The starting design is an antibody Fv, modelled with loops from both of its chains resting on a largely helical surface of a DUF86 domain-containing protein from Coriobacteriia.

Target: MNEKEADAIAQIAMYCEKIKRAQEKFFPTKDLFNEEALYRDGCAFYVQQIGEHVNDLSEGFIAAHAEIPWHQIRGFRNVIAHAYGNVDAEILWETITEDIPRLAEFCIHLQDERL

Starting design: VH: QVQLQQSDAELVKPGASVKISCKASGYGFFAPFIHWAKQKPEQGLEWIGYINRDYGVTKYNEKFKGKATLTADKSSSTAYMQLNSLTSEDSAVYFCKRRGFSHWGQGTTLTVSS VL: DIQMTQSPASLSVSVGETVTITCRASENVNNLLAWYQQKQGKSPQLLVYAAFNLADGVPSRFSGSGSGTQYSLKINSLQSEDFGSYYCQHDGINPWTFGGGTRLEIK

In silico complex, binder last:
């Protein structure tokens, strides 16, 4: 993993951590997520930033780590952008409760292996 | 919205092969991943492996390497598990599952009998 | 691979009692843990995901808790429909691992 890829992984991990902190702060229920715009819109921004940093990963890295759906993650930023300021809360809720923790686990594992 | 539909129960003879299907839809980061599990009453649930339907990439539990082969047909949104060289130890219920909020498939009962 | 140790293996309890089932992971699973209920002859049904979140339609008498390597499923005021088998699962990147199961039987 070169320095550009390491930086991208660190940025992705940072945004995953920001989502985790938002989840902890709001003691997440789906109802509160739907009601609180700062919570919802903040998480949407973090997910979009994760998608942007995937662009810094090489095709070789992506092929070596096909357990992560990198192309879907990158394309997901377009789904969020089409929400027209009303983020699709159902899709985003699934992303931050299911997908982001799994991505975070990968990033932590990869950083530990770098030792 | 995710729906998982598995193929019907199978009764087969020892030494044969069987191919179990799982049709699954839905979206999300990990939506292309279909996992398979085996269940016998006395042994609980065992993970067999997964297939990423978009790339055809597979991963297997070492116990099932050589026994199970996972494939997919992108045009029909269907994943397949082929079980080879069947013995009575392969008699079980086999489940497929997508990640996320999806339910498990309904299960496919395989009976291997002489 | 992460090993999941679920306890107890079985319980015999009465309707109205409170039950706690535990699951211990061999390493930190970062709350990527689900709980399932399974009735005989049926598919497993999701109860709790990401350690704490109740699946849609699951009664509030169920709750998940824990962190790191230790997780619990609690069932308050047990109902007759709650008898069956329960499994924890680490649902991380890969591989999946399951707890050995807990059979909950009516006393």
């Amino acid at each position: 993993m070169n320095e550009k890829e390491a930086d991208a992984i660190a940025q992705i991990a940072m945004y995953c951590e920001k989502i985790k902190r938002a989840q902890e702060k709001f003691f997440p229920t789906k109802d509160l997520f739907n009601e609180e715009a700062l919570y919802r819109d903040g998480c949407a921004f973090y997910v979009q930033q994760i998608g942007e940093h995937v662009n810094d990963l090489s095709e070789g890295f992506i092929a070596a780590h096909a357990e992560i759906p990198w192309h879907q993650i990158r394309g997901f930023r377009n789904v969020i952008a089409h929400a027209y300021g009303n983020v699709d809360a159902e899709i985003l809720w699934e992303t931050i409760t299911e997908d982001i923790p799994r991505l975070a686990e990968f990033c932590i594992h990869l950083q530990d292996e770098r030792l | 919205q995710v729906q998982l539909q598995q193929s019907d129960a199978e009764l087969v003879k020892p030494g044969a092969s069987v191919k179990i299907s799982c049709k699954a839809s839905g979206y999300g980061f990990f939506a292309p991943f279909i996992h398979w599990a085996k269940q016998k009453p006395e042994q609980g649930l065992e993970w067999i492996g997964y297939i990423n339907r978009d790339y055809g990439v597979t991963k297997y539990n070492e116990k099932f390497k050589g026994k199970a082969t996972l494939t997919a047909d992108k045009s029909s949104s269907t994943a397949y598990m082929q079980l080879n060289s069947l013995t009575s130890e392969d008699s079980a219920v086999y489940f497929c599952k997508r990640r996320g909020f999806s339910h498990w498939g309904q299960g496919t009962t395989l009976t291997v009998s002489s | 691979d992460i090993q999941m140790t679920q306890s107890p293996a079985s319980l015999s309890v009465s309707v109205g009692e409170t039950v706690t089932i535990t699951c211990r992971a061999s390493e930190n699973v970062n709350n990527l843990l689900a709980w399932y209920q399974q009735k005989q002859g049926k598919s497993p049904q999701l109860l709790v995901y990401a350690a704490f979140n109740l699946a849609d339609g699951v009664p509030s008498r169920f709750s998940g808790s824990g962190s790191g390597t230790q997780y619990s499923l609690k069932i308050n005021s047990l109902q007759s429909e709650d008898f069956g088998s329960y499994y924890c699962q680490h649902d991380g990147i890969n591989p999946w691992t399951f707890g050995g199961g807990t059979r909950l039987e009516i006393k």

Numbering runs sequentially along each chain. In CDR-H1, heavy-chain F29 lies against target I73, F76, T95 and D99, and heavy-chain F30 against target P69, D99 and R102. In CDR-H3, heavy-chain F101 covers target E94 and E98. In CDR-L3, light-chain D91 forms a salt bridge with target R102, and light-chain I93 rests on target E67, R102 and F106.

All structures and binding effects here are computed, not measured. Each design is made from, and compared with, the template, meaning the best design so far.

After heavy-chain N52G + F101K, the predicted interface is less stable. Heavy-chain N52 only grazes target A66 in the template, while heavy-chain F101 lies on target E94 and E98. Lysine could pair with those acids, but no reliable pose emerges. The ring's packing may matter more than charge here, though the glycine could also be responsible.

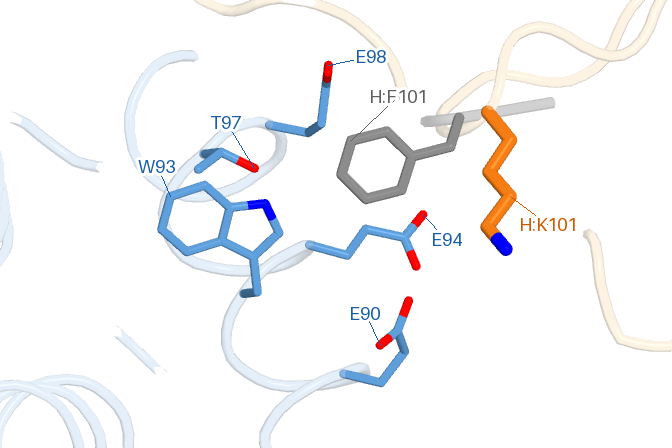
Heavy-chain F101K laid onto the template's pose near target E94 and E98, with the old side chain gray, the new one orange and target residues blue. The close-ups each come from a single predicted structure, whose polar contacts are dashed; some don't hold up in repeat predictions, and the text doesn't count them.

Computed for heavy-chain F30W + light-chain N53F: weaker binding. Both mutations add aromatic bulk, one where heavy-chain F30 fits against target P69, D99 and R102, the other where light-chain N53 brushes target W93. Crowding is possible, but the pose is too uncertain to show it.

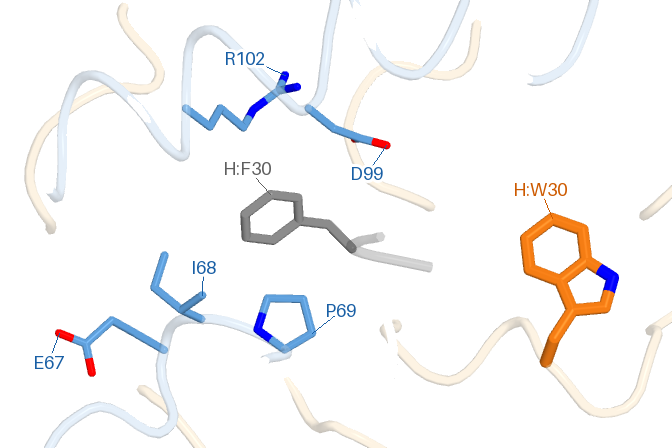
Heavy-chain F30W laid onto the template's pose, with target P69, D99 and R102.

With heavy-chain S102R + light-chain N30R, the binder is predicted to grip the target better. Neither original residue has a steady contact. Heavy-chain R102 now lies along target E94 and E98, forming a salt bridge with the latter and a hydrogen bond with target T97. Light-chain R30 just reaches target E105. Long, positive side chains plausibly suit these acidic patches, and both join the template.

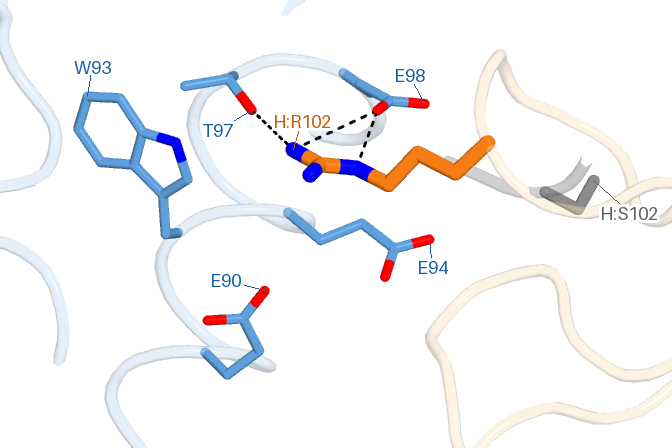
Heavy-chain S102R, with target E94, T97 and E98.

Consider heavy-chain Y27I + P32G + R102Y with light-chain A50G. Predicted affinity falls relative to the template. Heavy-chain I27 keeps the tyrosine's contact with target I91 but not with F76. The glycines give up packing on target Q72 and a faint touch on T97, respectively. Heavy-chain Y102 makes none of the arginine's contacts, including its salt bridge. Any of these losses could contribute.

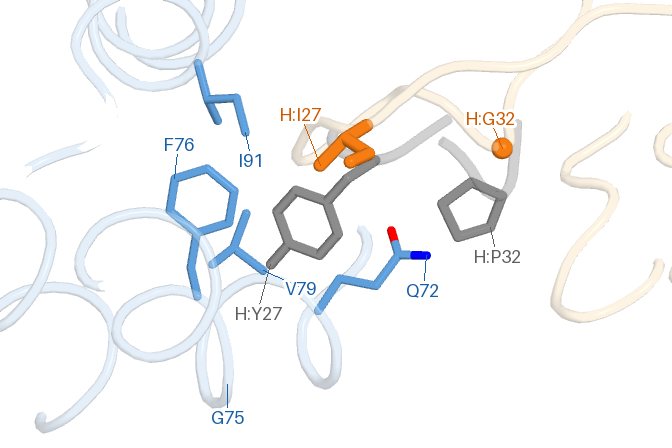
Heavy-chain Y27I + P32G, with target Q72, F76 and I91.

After light-chain D91S + I93V, the modelled interface is far less stable. In the template, light-chain D91 pairs with target R102, and light-chain I93 lies against target I68, R102, E105 and F106. The mutations remove a charge and shorten a hydrophobic side chain in the same loop. With no dependable pose, their effects cannot be separated.

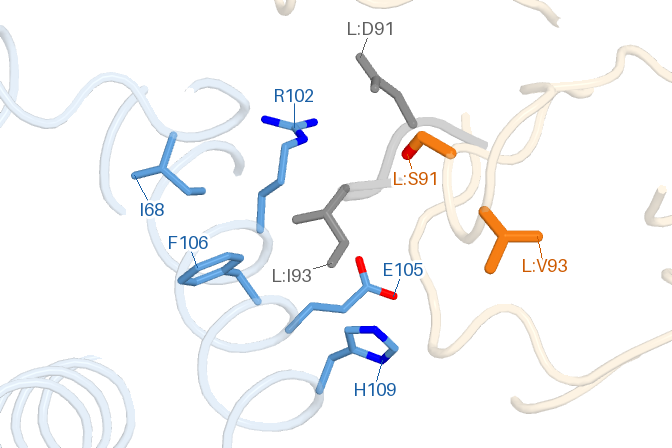
Light-chain D91S + I93V laid onto the template's pose, with target R102, E105 and F106.

Computed for light-chain I93V + N94D: weaker binding. The valine retains only target F106 from the isoleucine's broad patch, and the backbone hydrogen bond to target E105 disappears. Light-chain D94 comes faintly into contact with target E67, a like charge. Either could be a cost in this template.

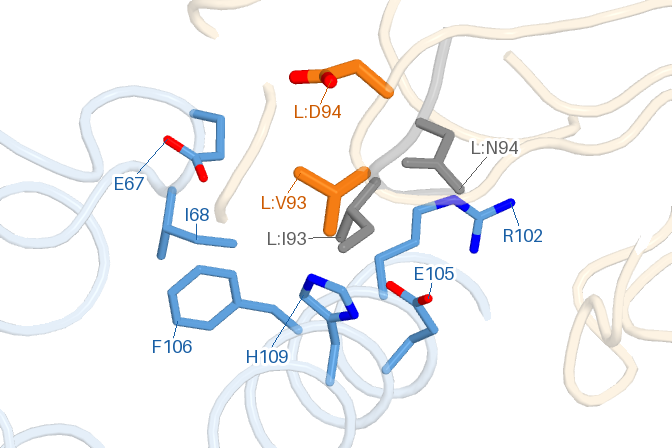
Light-chain I93V + N94D, with target E67, E105 and F106.

With heavy-chain R99A + F101W and light-chain V29I + N94D, the binder is expected to grip better. The alanine removes a positive charge that sat close to target R102. Heavy-chain W101 keeps the phenylalanine's hold on target E98, extends onto P101 and hydrogen-bonds to the backbone of T97, presumably through its ring NH. Nearby, heavy-chain R98 gains a salt bridge with target D99. Neither light-chain position makes steady contact, so the heavy-chain pair is the likelier cause. All four mutations are carried forward.

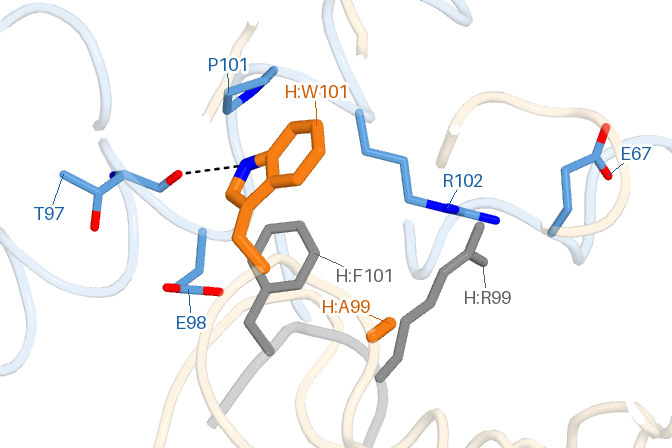
Heavy-chain R99A + F101W, with target T97, E98, P101 and R102.

Consider light-chain D91S + I93V on this updated template. Predicted affinity drops sharply, again without a trustworthy pose. Light-chain D91 supplies the salt bridge to target R102, and light-chain I93 now rests on target E105, F106 and H109. The intervening mutations do not make this pair tolerable.

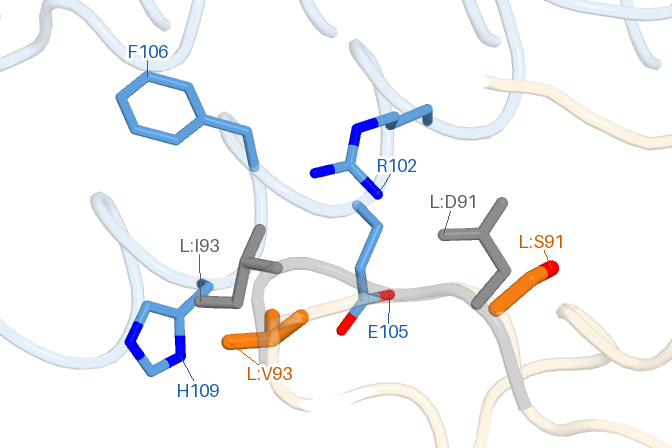
Light-chain D91S + I93V, with target R102, E105, F106 and H109.

After heavy-chain D54N + R98P, the predicted interface is much less stable, and the binder cannot be placed with confidence. Heavy-chain D54 hydrogen-bonds to target Q72, which asparagine could in principle also do. Proline, however, cannot replace the salt bridge from heavy-chain R98 to target D99, and it may distort the base of CDR-H3. That makes it the more likely cause.

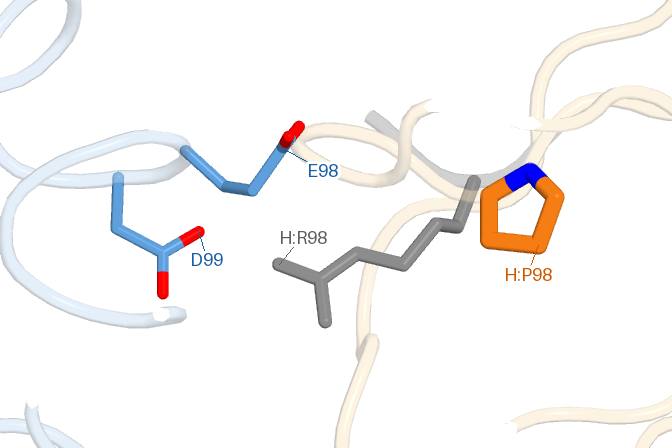
Heavy-chain R98P laid onto the template's pose, with target E98 and D99.

Computed for heavy-chain R98S + W101F: far weaker binding, with an uncertain pose. Serine lacks the charge and reach to pair with target D99, and phenylalanine has no side-chain donor for the backbone of target T97. Earlier templates bind in the model with heavy-chain F101, which suggests that losing the arginine is part of the cost.

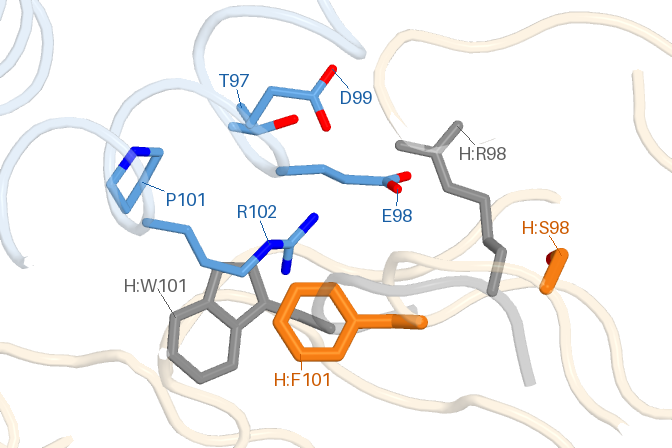
Heavy-chain R98S + W101F, with target T97, E98, D99 and P101.

With heavy-chain F29N + F30I + W101M, the binder is predicted to grip much worse. In the template, heavy-chain F29 fills a mostly hydrophobic site formed by target V47, I73, F76, T95 and I100, and heavy-chain F30 covers target I68 and P69. Asparagine is small and polar for the first site, and isoleucine lacks a flat face for the second. Methionine also gives up the tryptophan's ring beside target P101. No convincing pose remains to apportion the loss.

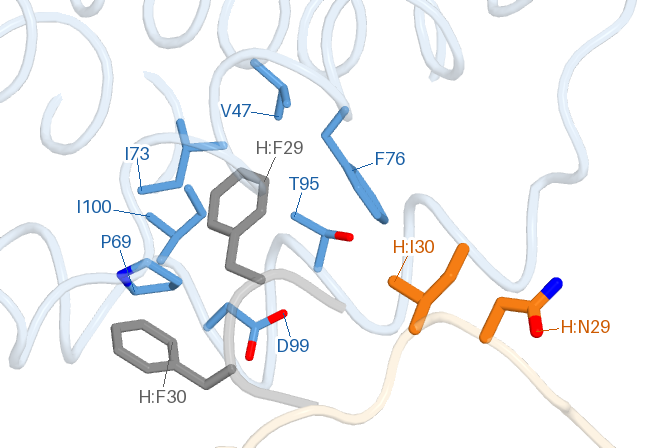
Heavy-chain F29N + F30I laid onto the template's pose, with target V47, P69, I73 and F76.

Consider heavy-chain F29I + Y50F + G100F with light-chain L32A. Expected affinity is greatly lowered, and the pose is unresolved. Isoleucine keeps heavy-chain position 29 hydrophobic but may not fill the site as the ring does. Heavy-chain Y50 only skims target E67, while heavy-chain G100 lies near target E98, where a ring may not fit. Alanine also cuts back the side chain lying on target P101 and E105. No single cause stands out.

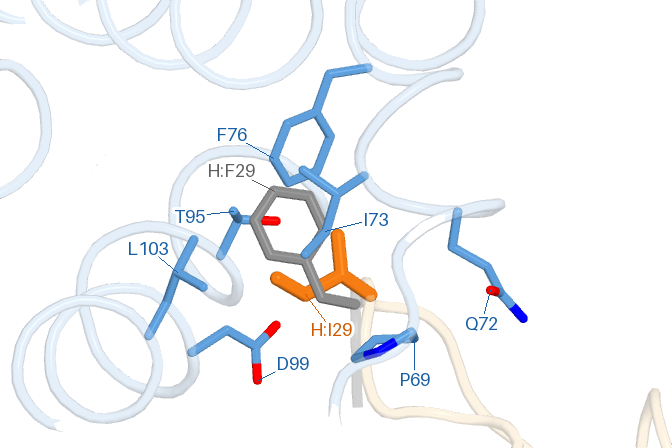
Heavy-chain F29I, with target I73, F76, T95 and D99.

After light-chain F52S + I93V + P95S, the predicted interface is about as stable as before. Light-chain positions 52 and 95 have no steady contact in either form. The valine touches target R102 and E105, where isoleucine touched E105, F106 and H109. Gains elsewhere, including a salt bridge from heavy-chain R102 to target E94, may offset the lost packing. The template is unchanged.

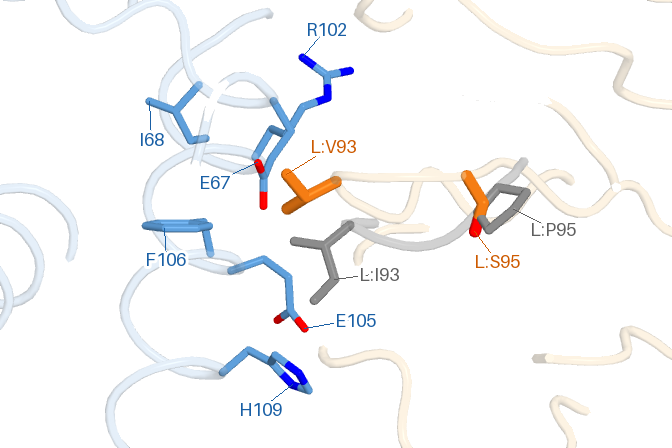
Light-chain I93V + P95S, with target R102, E105, F106 and H109.

Computed for heavy-chain W101Y + light-chain D56W: much weaker binding. Tyrosine is aromatic, but its donor sits differently from tryptophan's and may miss the backbone of target T97. The other mutation puts a large ring where light-chain D56 lightly meets target K30 and W93. Without a credible pose, both explanations remain open.

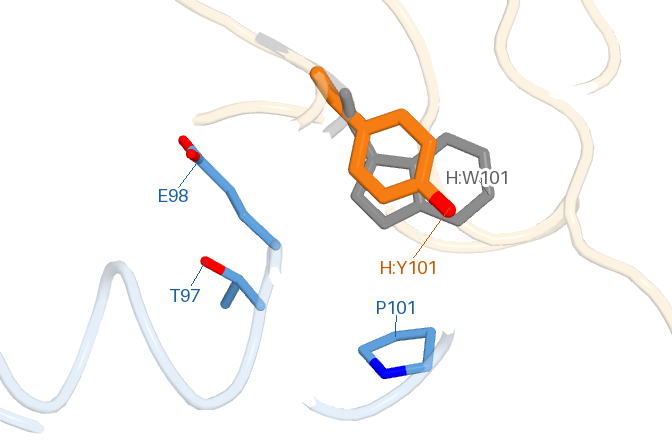
Heavy-chain W101Y, with target T97, E98 and P101.

With heavy-chain Y55S and light-chain F52S + I93V, the modelled grip improves. Heavy-chain S55 gives up the tyrosine's faint touch on target H71 and Q72, and light-chain position 52 still has no steady contact. Light-chain V93 keeps target F106 but lets go of E105 and H109. The contacts do not explain the gain. This design becomes the template.

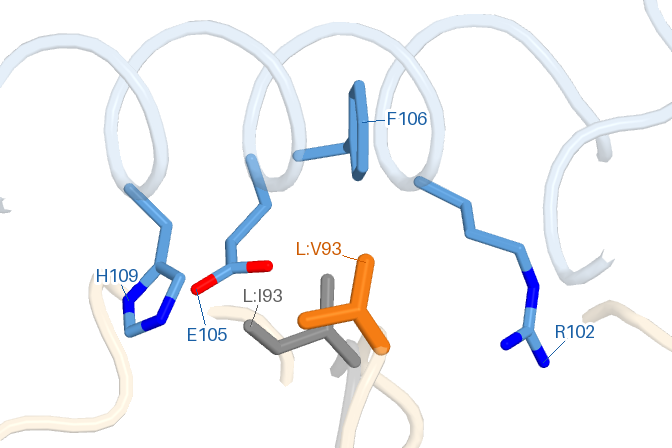
Light-chain I93V, with target E105, F106 and H109.

Consider light-chain D91S + P95S. Predicted affinity rises, and both mutations are kept. Light-chain S91 replaces the salt bridge to target R102 with side-chain and backbone hydrogen bonds, while light-chain L32 gains packing on that same arginine. Light-chain S95 has no steady contact of its own. The light-chain S91 and V93 pairing that fared badly in earlier predictions is therefore acceptable here. Removing the proline may let CDR-L3 settle differently, although the template has also changed elsewhere.

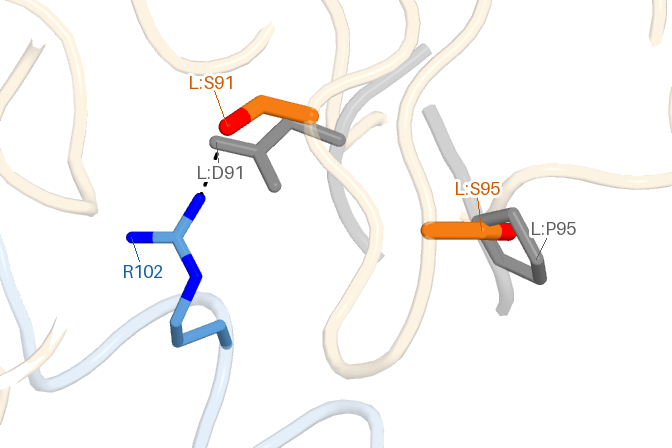
Light-chain D91S + P95S, with target R102.

After heavy-chain R102G + light-chain L32G, the predicted interface is far less stable. Heavy-chain R102 forms salt bridges with target E94 and E98, whereas glycine scarcely reaches E98. Light-chain G32 loses all of the leucine's packing on target P101, R102 and E105. Stripping both charge pairing and hydrophobic cover plausibly accounts for the size of the drop.

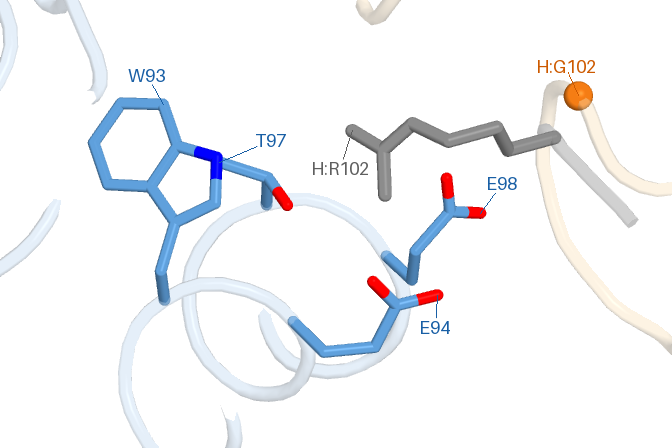
Heavy-chain R102G, with target E94 and E98.

Computed for heavy-chain W101F + R102S and light-chain V93I: weaker binding. Phenylalanine still rests on target P101 but loses the hydrogen bond to the backbone of T97 and the packing on E98. Serine hydrogen-bonds to target E98 but cannot supply the salt bridges. Light-chain I93 keeps target E67 and F106 and trades R102 for I68, so the CDR-H3 losses seem the likelier explanation.

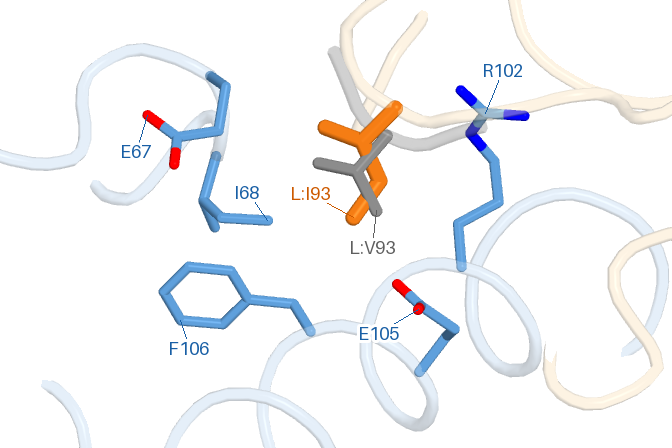
Light-chain V93I, with target E67, I68, R102 and F106.

The best design overall is the template established by light-chain D91S + P95S. Relative to the start, it carries heavy-chain Y55S + R99A + F101W + S102R and light-chain V29I + N30R + F52S + D91S + I93V + N94D + P95S. It is predicted to bind far better, with a confidently modelled interface.

Final design: VH: QVQLQQSDAELVKPGASVKISCKASGYGFFAPFIHWAKQKPEQGLEWIGYINRDSGVTKYNEKFKGKATLTADKSSSTAYMQLNSLTSEDSAVYFCKRAGWRHWGQGTTLTVSS VL: DIQMTQSPASLSVSVGETVTITCRASENIRNLLAWYQQKQGKSPQLLVYAASNLADGVPSRFSGSGSGTQYSLKINSLQSEDFGSYYCQHSGVDSWTFGGGTRLEIK

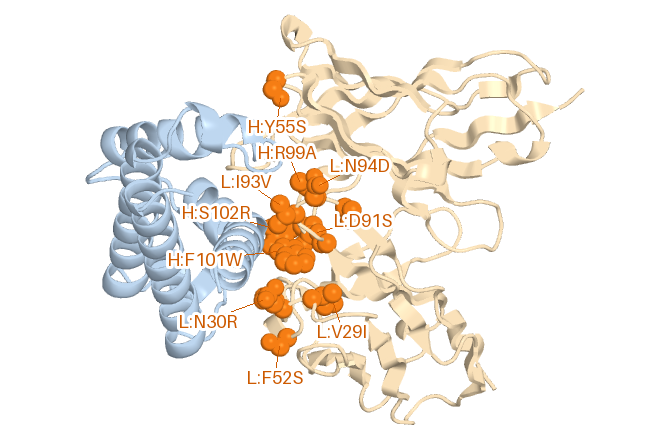
The whole final complex, with the target pale blue, the binder pale orange and the side chains that differ from the start as orange spheres.

The predictions favor a binder that combines aromatic packing with positive charge placed against the target's acids, although no mutation was tested alone. Phenylalanines at heavy-chain 29 and 30 cover the hydrophobic site around target I73 and F76 and the neighboring loop at P69. Tryptophan at heavy-chain 101 both packs on target P101 and hydrogen-bonds to the backbone of T97. Arginines at heavy-chain 98 and 102 pair with target D99, E94 and E98, and in the final design an arginine at light-chain 30 pairs with target E105 and D112.

Around target R102, the predictions favor leucine at light-chain 32, a hydrogen-bonding partner at light-chain 91 and a small neutral residue at heavy-chain 99. A branched hydrophobic residue at light-chain 93 covers target F106. They disfavor replacing the aromatic anchors, removing the CDR-H3 arginines or trimming contact residues to glycine. Serine at light-chain 91 with valine at 93 needs care, since the pair is favored only in the setting that also has serine at light-chain 95.